Scientist: Our nanobody covers a patch of helix, strand and loop on a PIN domain-containing protein from Alphaproteobacteria. What is that surface like?

Target: MPCVLDASAVLCLLFSEKGADMVEARLGDASISVVNYTEVLSKLVDRGLDAEEAIRDLSDLDITVLPVGQEVAEEAARLRGLSKEAGLSLGDRFCLALARGLGVPAVTTDRAWKDIAKSAGIKVELVR

Starting nanobody: EVQLVESGGGLVQAGGSLRLSCVASGITRPLEVVAWYRQPPGNERDWVATILFDGTNYADSVKGRFTVSRDNAKNTLYLQMNSLEPEDTATYYCWDFFLDIWGQGTLVTVSS

In silico complex, binder last:
Amino acid sequence: MPCVLDASAVLCLLFSEKGADMVEARLGDASISVVNYTEVLSKLVDRGLDAEEAIRDLSDLDITVLPVGQEVAEEAARLRGLSKEAGLSLGDRFCLALARGLGVPAVTTDRAWKDIAKSAGIKVELVR
Amino acid sequence: EVQLVESGGGLVQAGGSLRLSCVASGITRPLEVVAWYRQPPGNERDWVATILFDGTNYADSVKGRFTVSRDNAKNTLYLQMNSLEPEDTATYYCWDFFLDIWGQGTLVTVSS
């Protein structure tokens, strides 16, 4: 079953954190928004990789990177009221909006997403 | 000009079947990320089914009854709807994710 990954889920896998095996099990059908993809690359650079190393490491994961269009951007804006109280970033809202637009679950390590999923009609899979 | 045109809607009795088509014109790539939505009369647009590359997913209300498929040689997305119920009455729309465009819709009416 297809899904979209939050940056936290991909980082969980890359750093072998608790829940990494759950993320690995989803990779065969996983996509990530270009916004969250950039977030992951940035975190790898913060950890000492140069950008080309980060790009190579992420490309080895066989995760499909999807662009974001105006429809998804507008959905991300619609989610601001619900997600502001939970402290979710703009990147988090793009992930959720992509999941809602495609009718697929969002995969994350952040428990705060479960409350928003209930309110917004988005299925969330918590991998931690 | 790129556009999506839905067809195949109509009046059908409960328990019947319909096949909807969505023809994409002006596209030079395969239909890789596409979805069906529906808008019941007086209600908001609801997600129905998605093709995401090699995967498919369905709303719980249509699983086992509806099948989404595509023919990339014809740039056409299909929705096979079986065992139709009055609650399936809606205008059905297709959406192409990469182009971020919608069709104009085709009306399906299911009588009891």

Colleague: Largely nonpolar, around the target's L66, P67, L98 and L102, with exposed backbone and the acidic E71 nearby. Numbering is sequential along each chain, with no antibody scheme. All structures and binding effects here are computed and would need testing in the laboratory.

Scientist: The binder's F98, in CDR3, rests on the target's L66 and P67. What does F98V do?

Colleague: It is predicted to impair binding severely, and no reliable pose emerges. Valine may be too short to cover that patch.

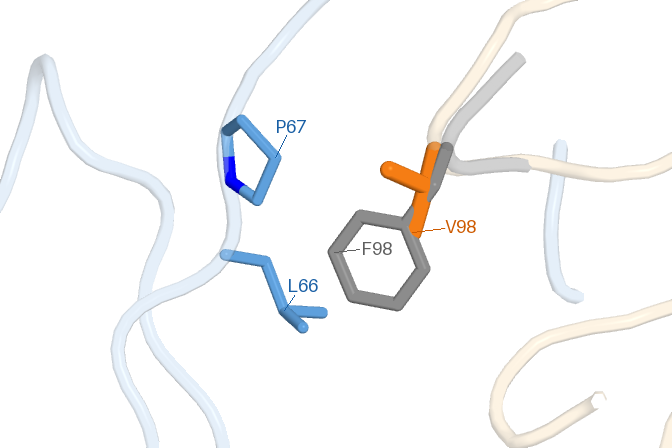
F98V beside target L66 and P67, with the old side chain gray, the new one orange and target residues blue. Here and below, any dashes link polar atoms that lie close in one sampled model; only those that persist from model to model count as bonds in the text.

Scientist: Next door, F97 lies against the target's L66, P67, L98 and L102. How about F97Y?

Colleague: That design outperforms in silico and becomes the current lead. Tyrosine loses L102 but keeps the other contacts and hydrogen-bonds to the target's P67 backbone. The added hydroxyl probably anchors the ring.

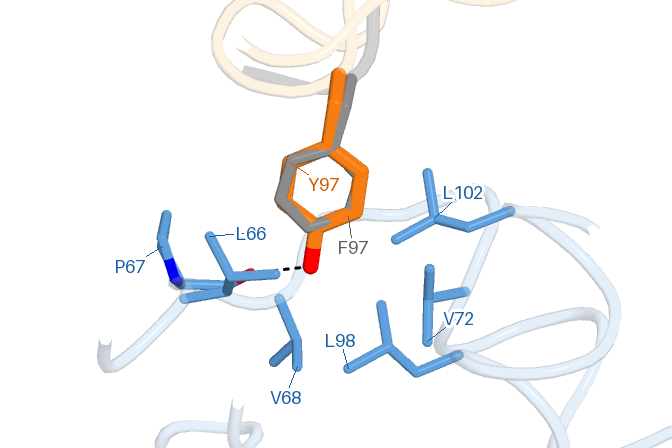
F97Y among target L66, P67, L98 and L102.

Scientist: And F53Y in CDR2, where phenylalanine touches the target's T64 and L66?

Colleague: Predicted binding is about unchanged, so the lead stays. Y53 touches only T64. Binder W95 gains target E71 and Y97 gains L102, while binder L52 loses L102, so the shifts may cancel.

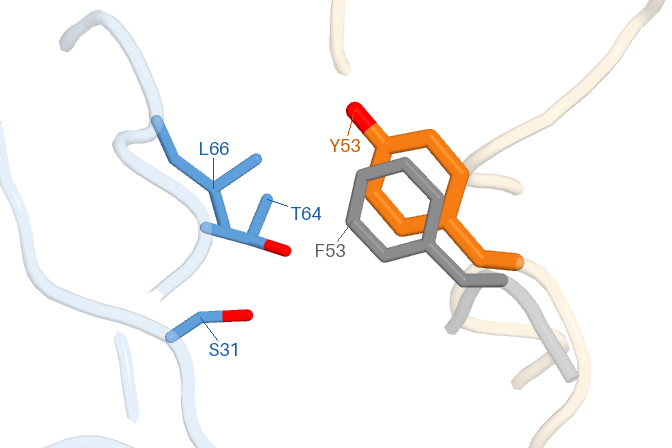
F53Y near target S31, T64 and L66.

Scientist: Take T50F, N57M and Y97E together. T50 and N57 hydrogen-bond to the target backbone at L102 and G103, and Y97 at P67.

Colleague: The design underperforms badly in silico, with no dependable pose. Losing hydrogen bonds and putting charge among leucines could both hurt, but their effects cannot be separated.

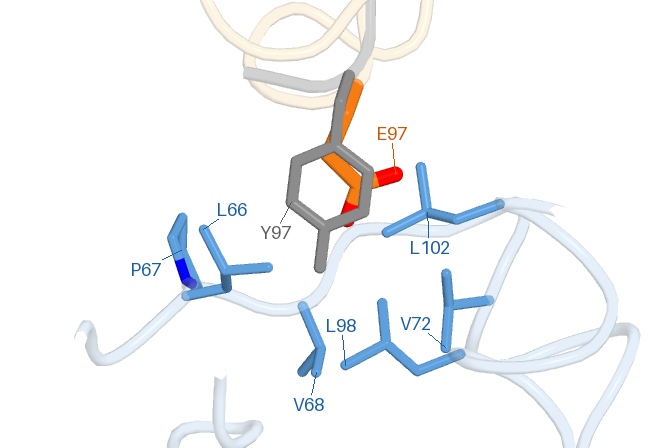
Y97E laid onto the earlier design's pose, near target L66, P67 and L98.

Scientist: What about Y97R alone, replacing the ring that meets the target's L66, P67 and L98?

Colleague: It is predicted to impair binding greatly, and the binder finds no convincing position. This nonpolar site probably cannot compensate for burying a charge.

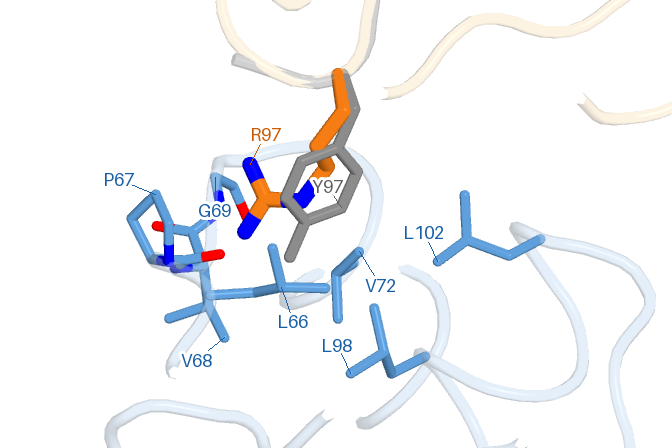
Y97R laid onto the earlier design's pose, near target L66, P67 and L98.

Scientist: Back to F98, on the target's L66 and P67. How does F98I fare?

Colleague: It is predicted to improve binding and is carried forward. I98 touches only P67, but binder W95 gains target E71 and G101, and Y97 gains V72, although binder W102 loses a hydrogen bond to E71. Isoleucine may let the loop settle while retaining enough bulk. The contacts don't fully explain why it differs so much from valine.

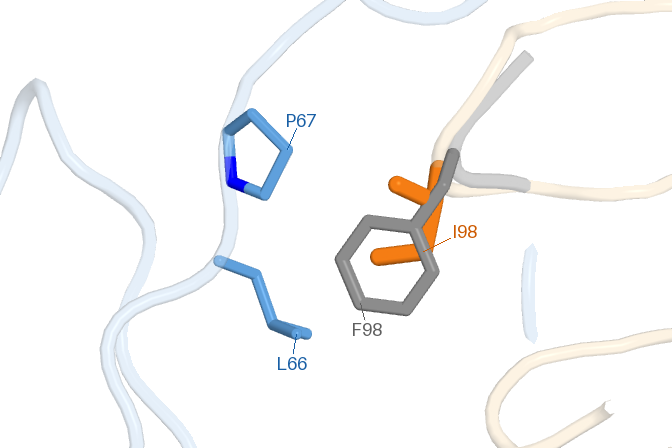
F98I beside target L66 and P67.

Scientist: Now G55K, I98Y and D100G. G55 grazes the target's P2, I98 covers P67, and D100 hydrogen-bonds to the backbone of Q70 and E71.

Colleague: This one falls far behind in silico, without a trustworthy pose. Glycine would relieve the repulsion between D100 and target E71 but remove the side chain that holds that backbone. The other replacements may also contribute.

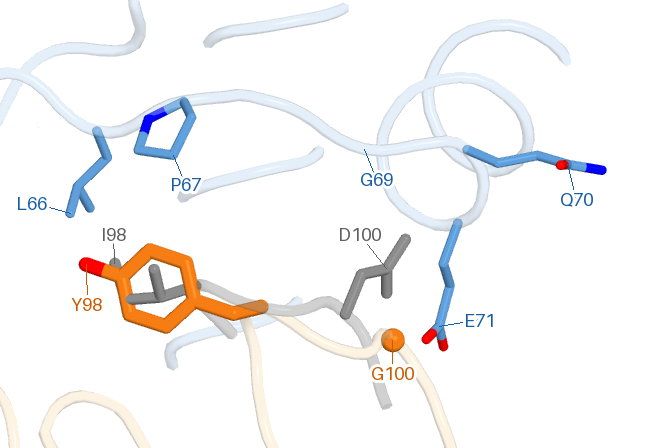
D100G and I98Y near target P67, Q70 and E71.

Scientist: Consider T50A, L52R and Y97F. All three original residues touch the target's L102, and L52 also meets P2.

Colleague: They are predicted to impair binding sharply, leaving the pose uncertain. Phenylalanine occupied position 97 at the start, so I suspect the loss of T50's hydroxyl or the new charge at 52 more, though neither is isolated.

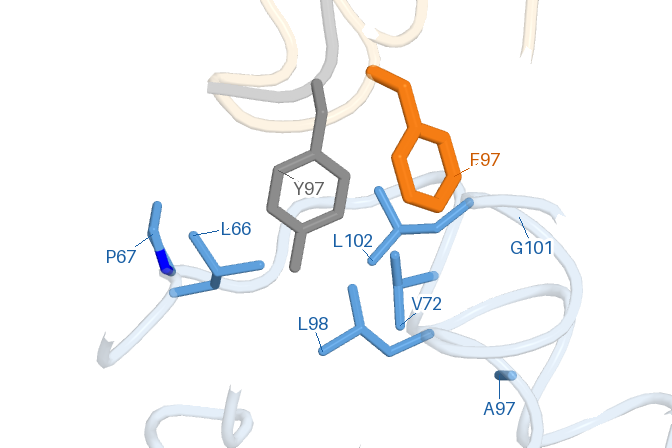
Y97F among target L66, P67, V72, L98 and L102.

Scientist: Y97 now spans the target's L66, P67, V72, L98 and L102. What happens with Y97S?

Colleague: It underperforms by a wide margin in silico and yields no reliable pose. Serine has a hydroxyl but is probably too small to fill the site.

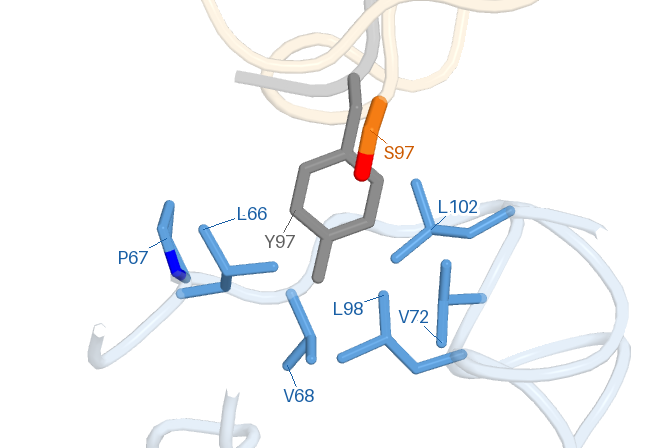
Y97S near target L66, P67, V72, L98 and L102.

Scientist: And R29S, G55N and Y97H? R29, in CDR1, has no stable contact, G55 skims the target's P2, and Y97 fills that nonpolar site.

Colleague: The combination is predicted to impair binding. N55 rests on P2, and H97 keeps the hydrogen bond to P67 but loses the packing. Binder V33 and L52 also lose target L102. The hydrogen bond alone seems insufficient, though the replacements are confounded.

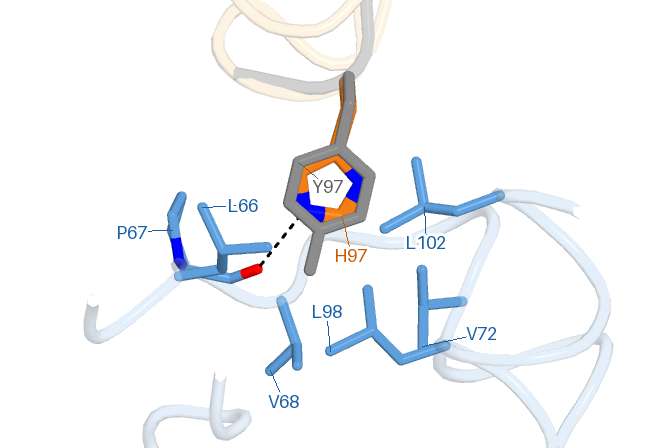
Y97H near target L66, P67, L98 and L102.

Scientist: What of T50I, F53L and Y97Q? T50 bonds to the target's L102 backbone, F53 covers T64 and L66, and Y97 sits among the leucines.

Colleague: It underperforms heavily in silico, with no credible pose. Isoleucine cannot make threonine's side-chain hydrogen bond, and glutamine is polar for that site, so there are several plausible causes.

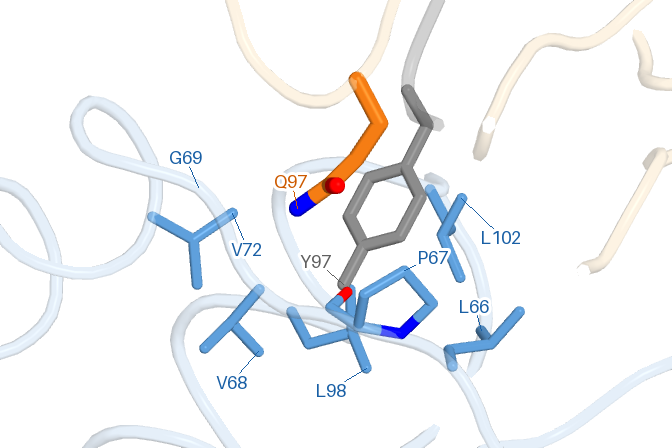
Y97Q near target L66, P67, L98 and L102.

Scientist: Next come F53M, Y97L and D100E. F53 touches the target's T64 and L66, Y97 bonds to P67, and D100 to the Q70 and E71 backbone.

Colleague: They are predicted to impair binding greatly. M53 keeps only T64, and L97 contacts L66, L98 and L102 without the hydrogen bond. E100 bonds to the G69 and E71 backbone, still near E71's like charge. The longer acid may displace the loop, but no single cause is established.

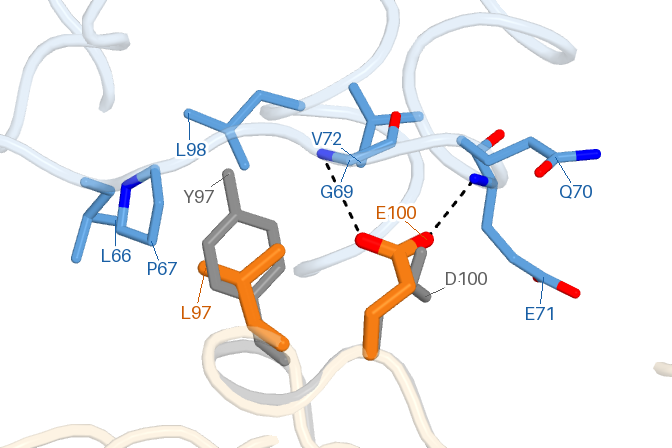
Y97L and D100E near target L66, G69, E71 and L98.

Scientist: Y97T by itself, removing the ring from the target's leucines and P67?

Colleague: It underperforms severely in silico, and no pose is dependable. Like serine, threonine probably leaves too much space empty.

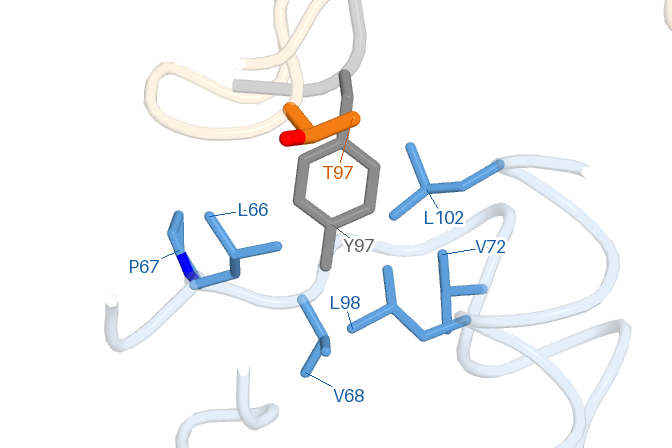
Y97T near target L66, P67, L98 and L102.

Scientist: How about R29S, L52I and F53Y? R29 has no lasting contact, L52 meets the target's P2 and L102, and F53 meets T64 and L66.

Colleague: This design outperforms in silico, so all three enter the current lead. S29 stays clear of the target, I52 keeps leucine's partners, and Y53 touches only T64. F53Y alone was neutral earlier, and the contacts don't explain the gain.

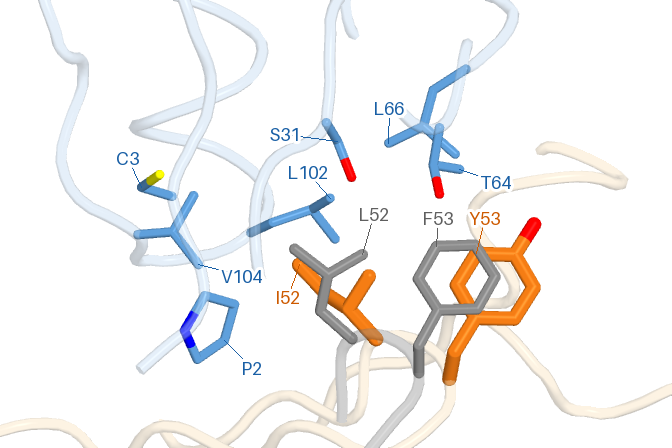
L52I and F53Y near target P2, T64, L66 and L102.

Scientist: In this lead, Y97 still fills its site and bonds to the target's P67. What does Y97T do here?

Colleague: Again it is predicted to impair binding greatly. This time there is a pose, in which T97 touches only target L102, supporting the idea that the site needs more bulk.

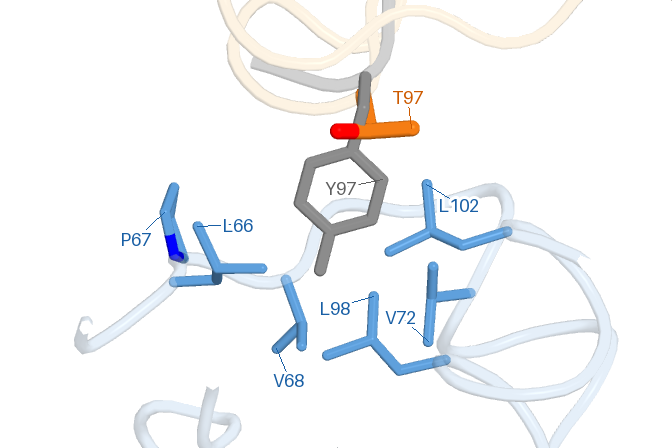
Y97T beside target L66, P67, V72, L98 and L102.

Scientist: And Y53F, G55L and T56D? Y53 rests on the target's T64, while G55 and T56 only brush P2.

Colleague: The design underperforms in silico. F53 keeps T64, L55 reaches target P2 and D29, and D56 still just brushes P2. Binder D100 loses its packing against target E71. Leucine or a new acid may suit the neighborhood of D29 poorly, but that is conjecture.

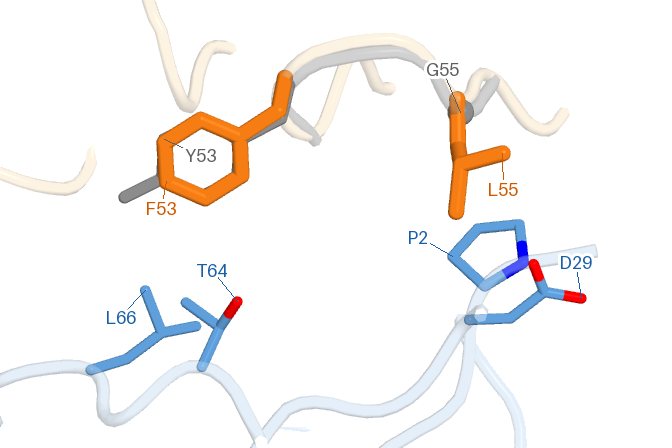
Y53F and G55L near target P2, D29 and T64.

Scientist: Take G55S, N57I and Y97L. G55 skims the target's P2, N57 touches M1 and bonds to the G103 backbone, and Y97 spans the nonpolar site, bonding to P67.

Colleague: Together they are predicted to improve binding, giving a new lead. S55 rests on P2 and hydrogen-bonds to target D29, I57 lies against P2 and V104, and L97 meets L66, L98 and L102. Binder W95 gains target V72, while I52 loses L102. The new CDR2 contacts may outweigh the lost backbone bonds. Y97L also appeared in a much poorer design, so it cannot take the credit alone.

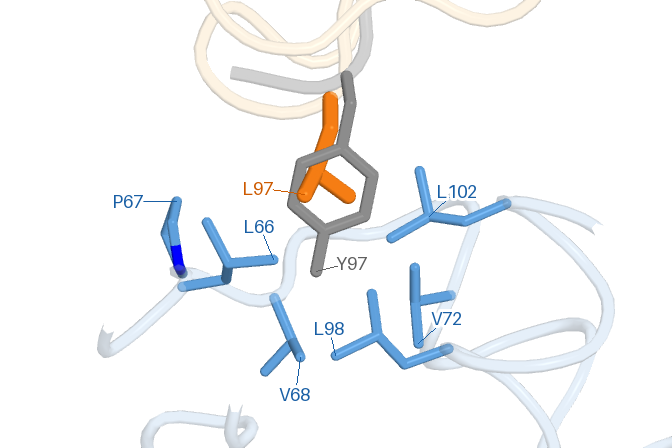
Y97L among target L66, L98 and L102.

Scientist: Which design is best overall?

Colleague: That one, which far outperforms the start in silico and has a confidently predicted interface. It carries R29S, L52I, F53Y, G55S, N57I, F97L and F98I.

Final nanobody: EVQLVESGGGLVQAGGSLRLSCVASGITSPLEVVAWYRQPPGNERDWVATIIYDSTIYADSVKGRFTVSRDNAKNTLYLQMNSLEPEDTATYYCWDLILDIWGQGTLVTVSS

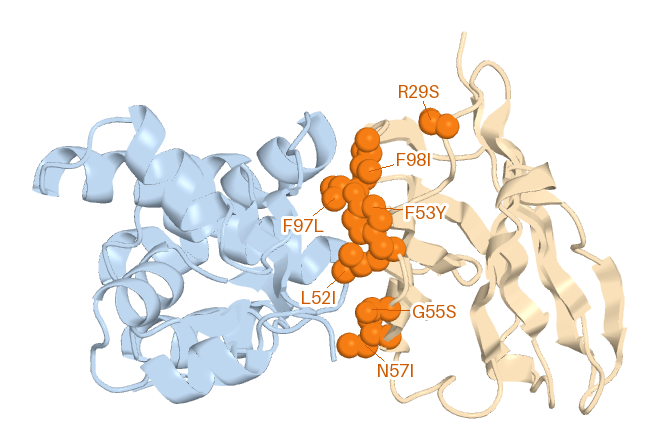
The final complex, with the target pale blue, the binder pale orange and side chains that differ from the start as orange spheres.

Scientist: So what does this target want from a binder?

Colleague: The predictions favor a large, mostly nonpolar residue at binder position 97, against the target's L66, L98 and L102: tyrosine, or leucine in the right company. They favor isoleucine at 98, over target P67. The best design keeps binder Y37, W47, T50 and D100 hydrogen-bonded to the target backbone, and W95 and W102 beside target E71. In CDR2 it has an aromatic ring at 53, a small hydrogen-bond donor at 55 facing target D29, and a nonpolar residue at 57, though the last two only appear together.

The predictions argue against small polar residues or arginine at 97, and valine at 98. Every design replacing T50 or D100 also fares far worse, always alongside other replacements, so keeping both is the cautious choice.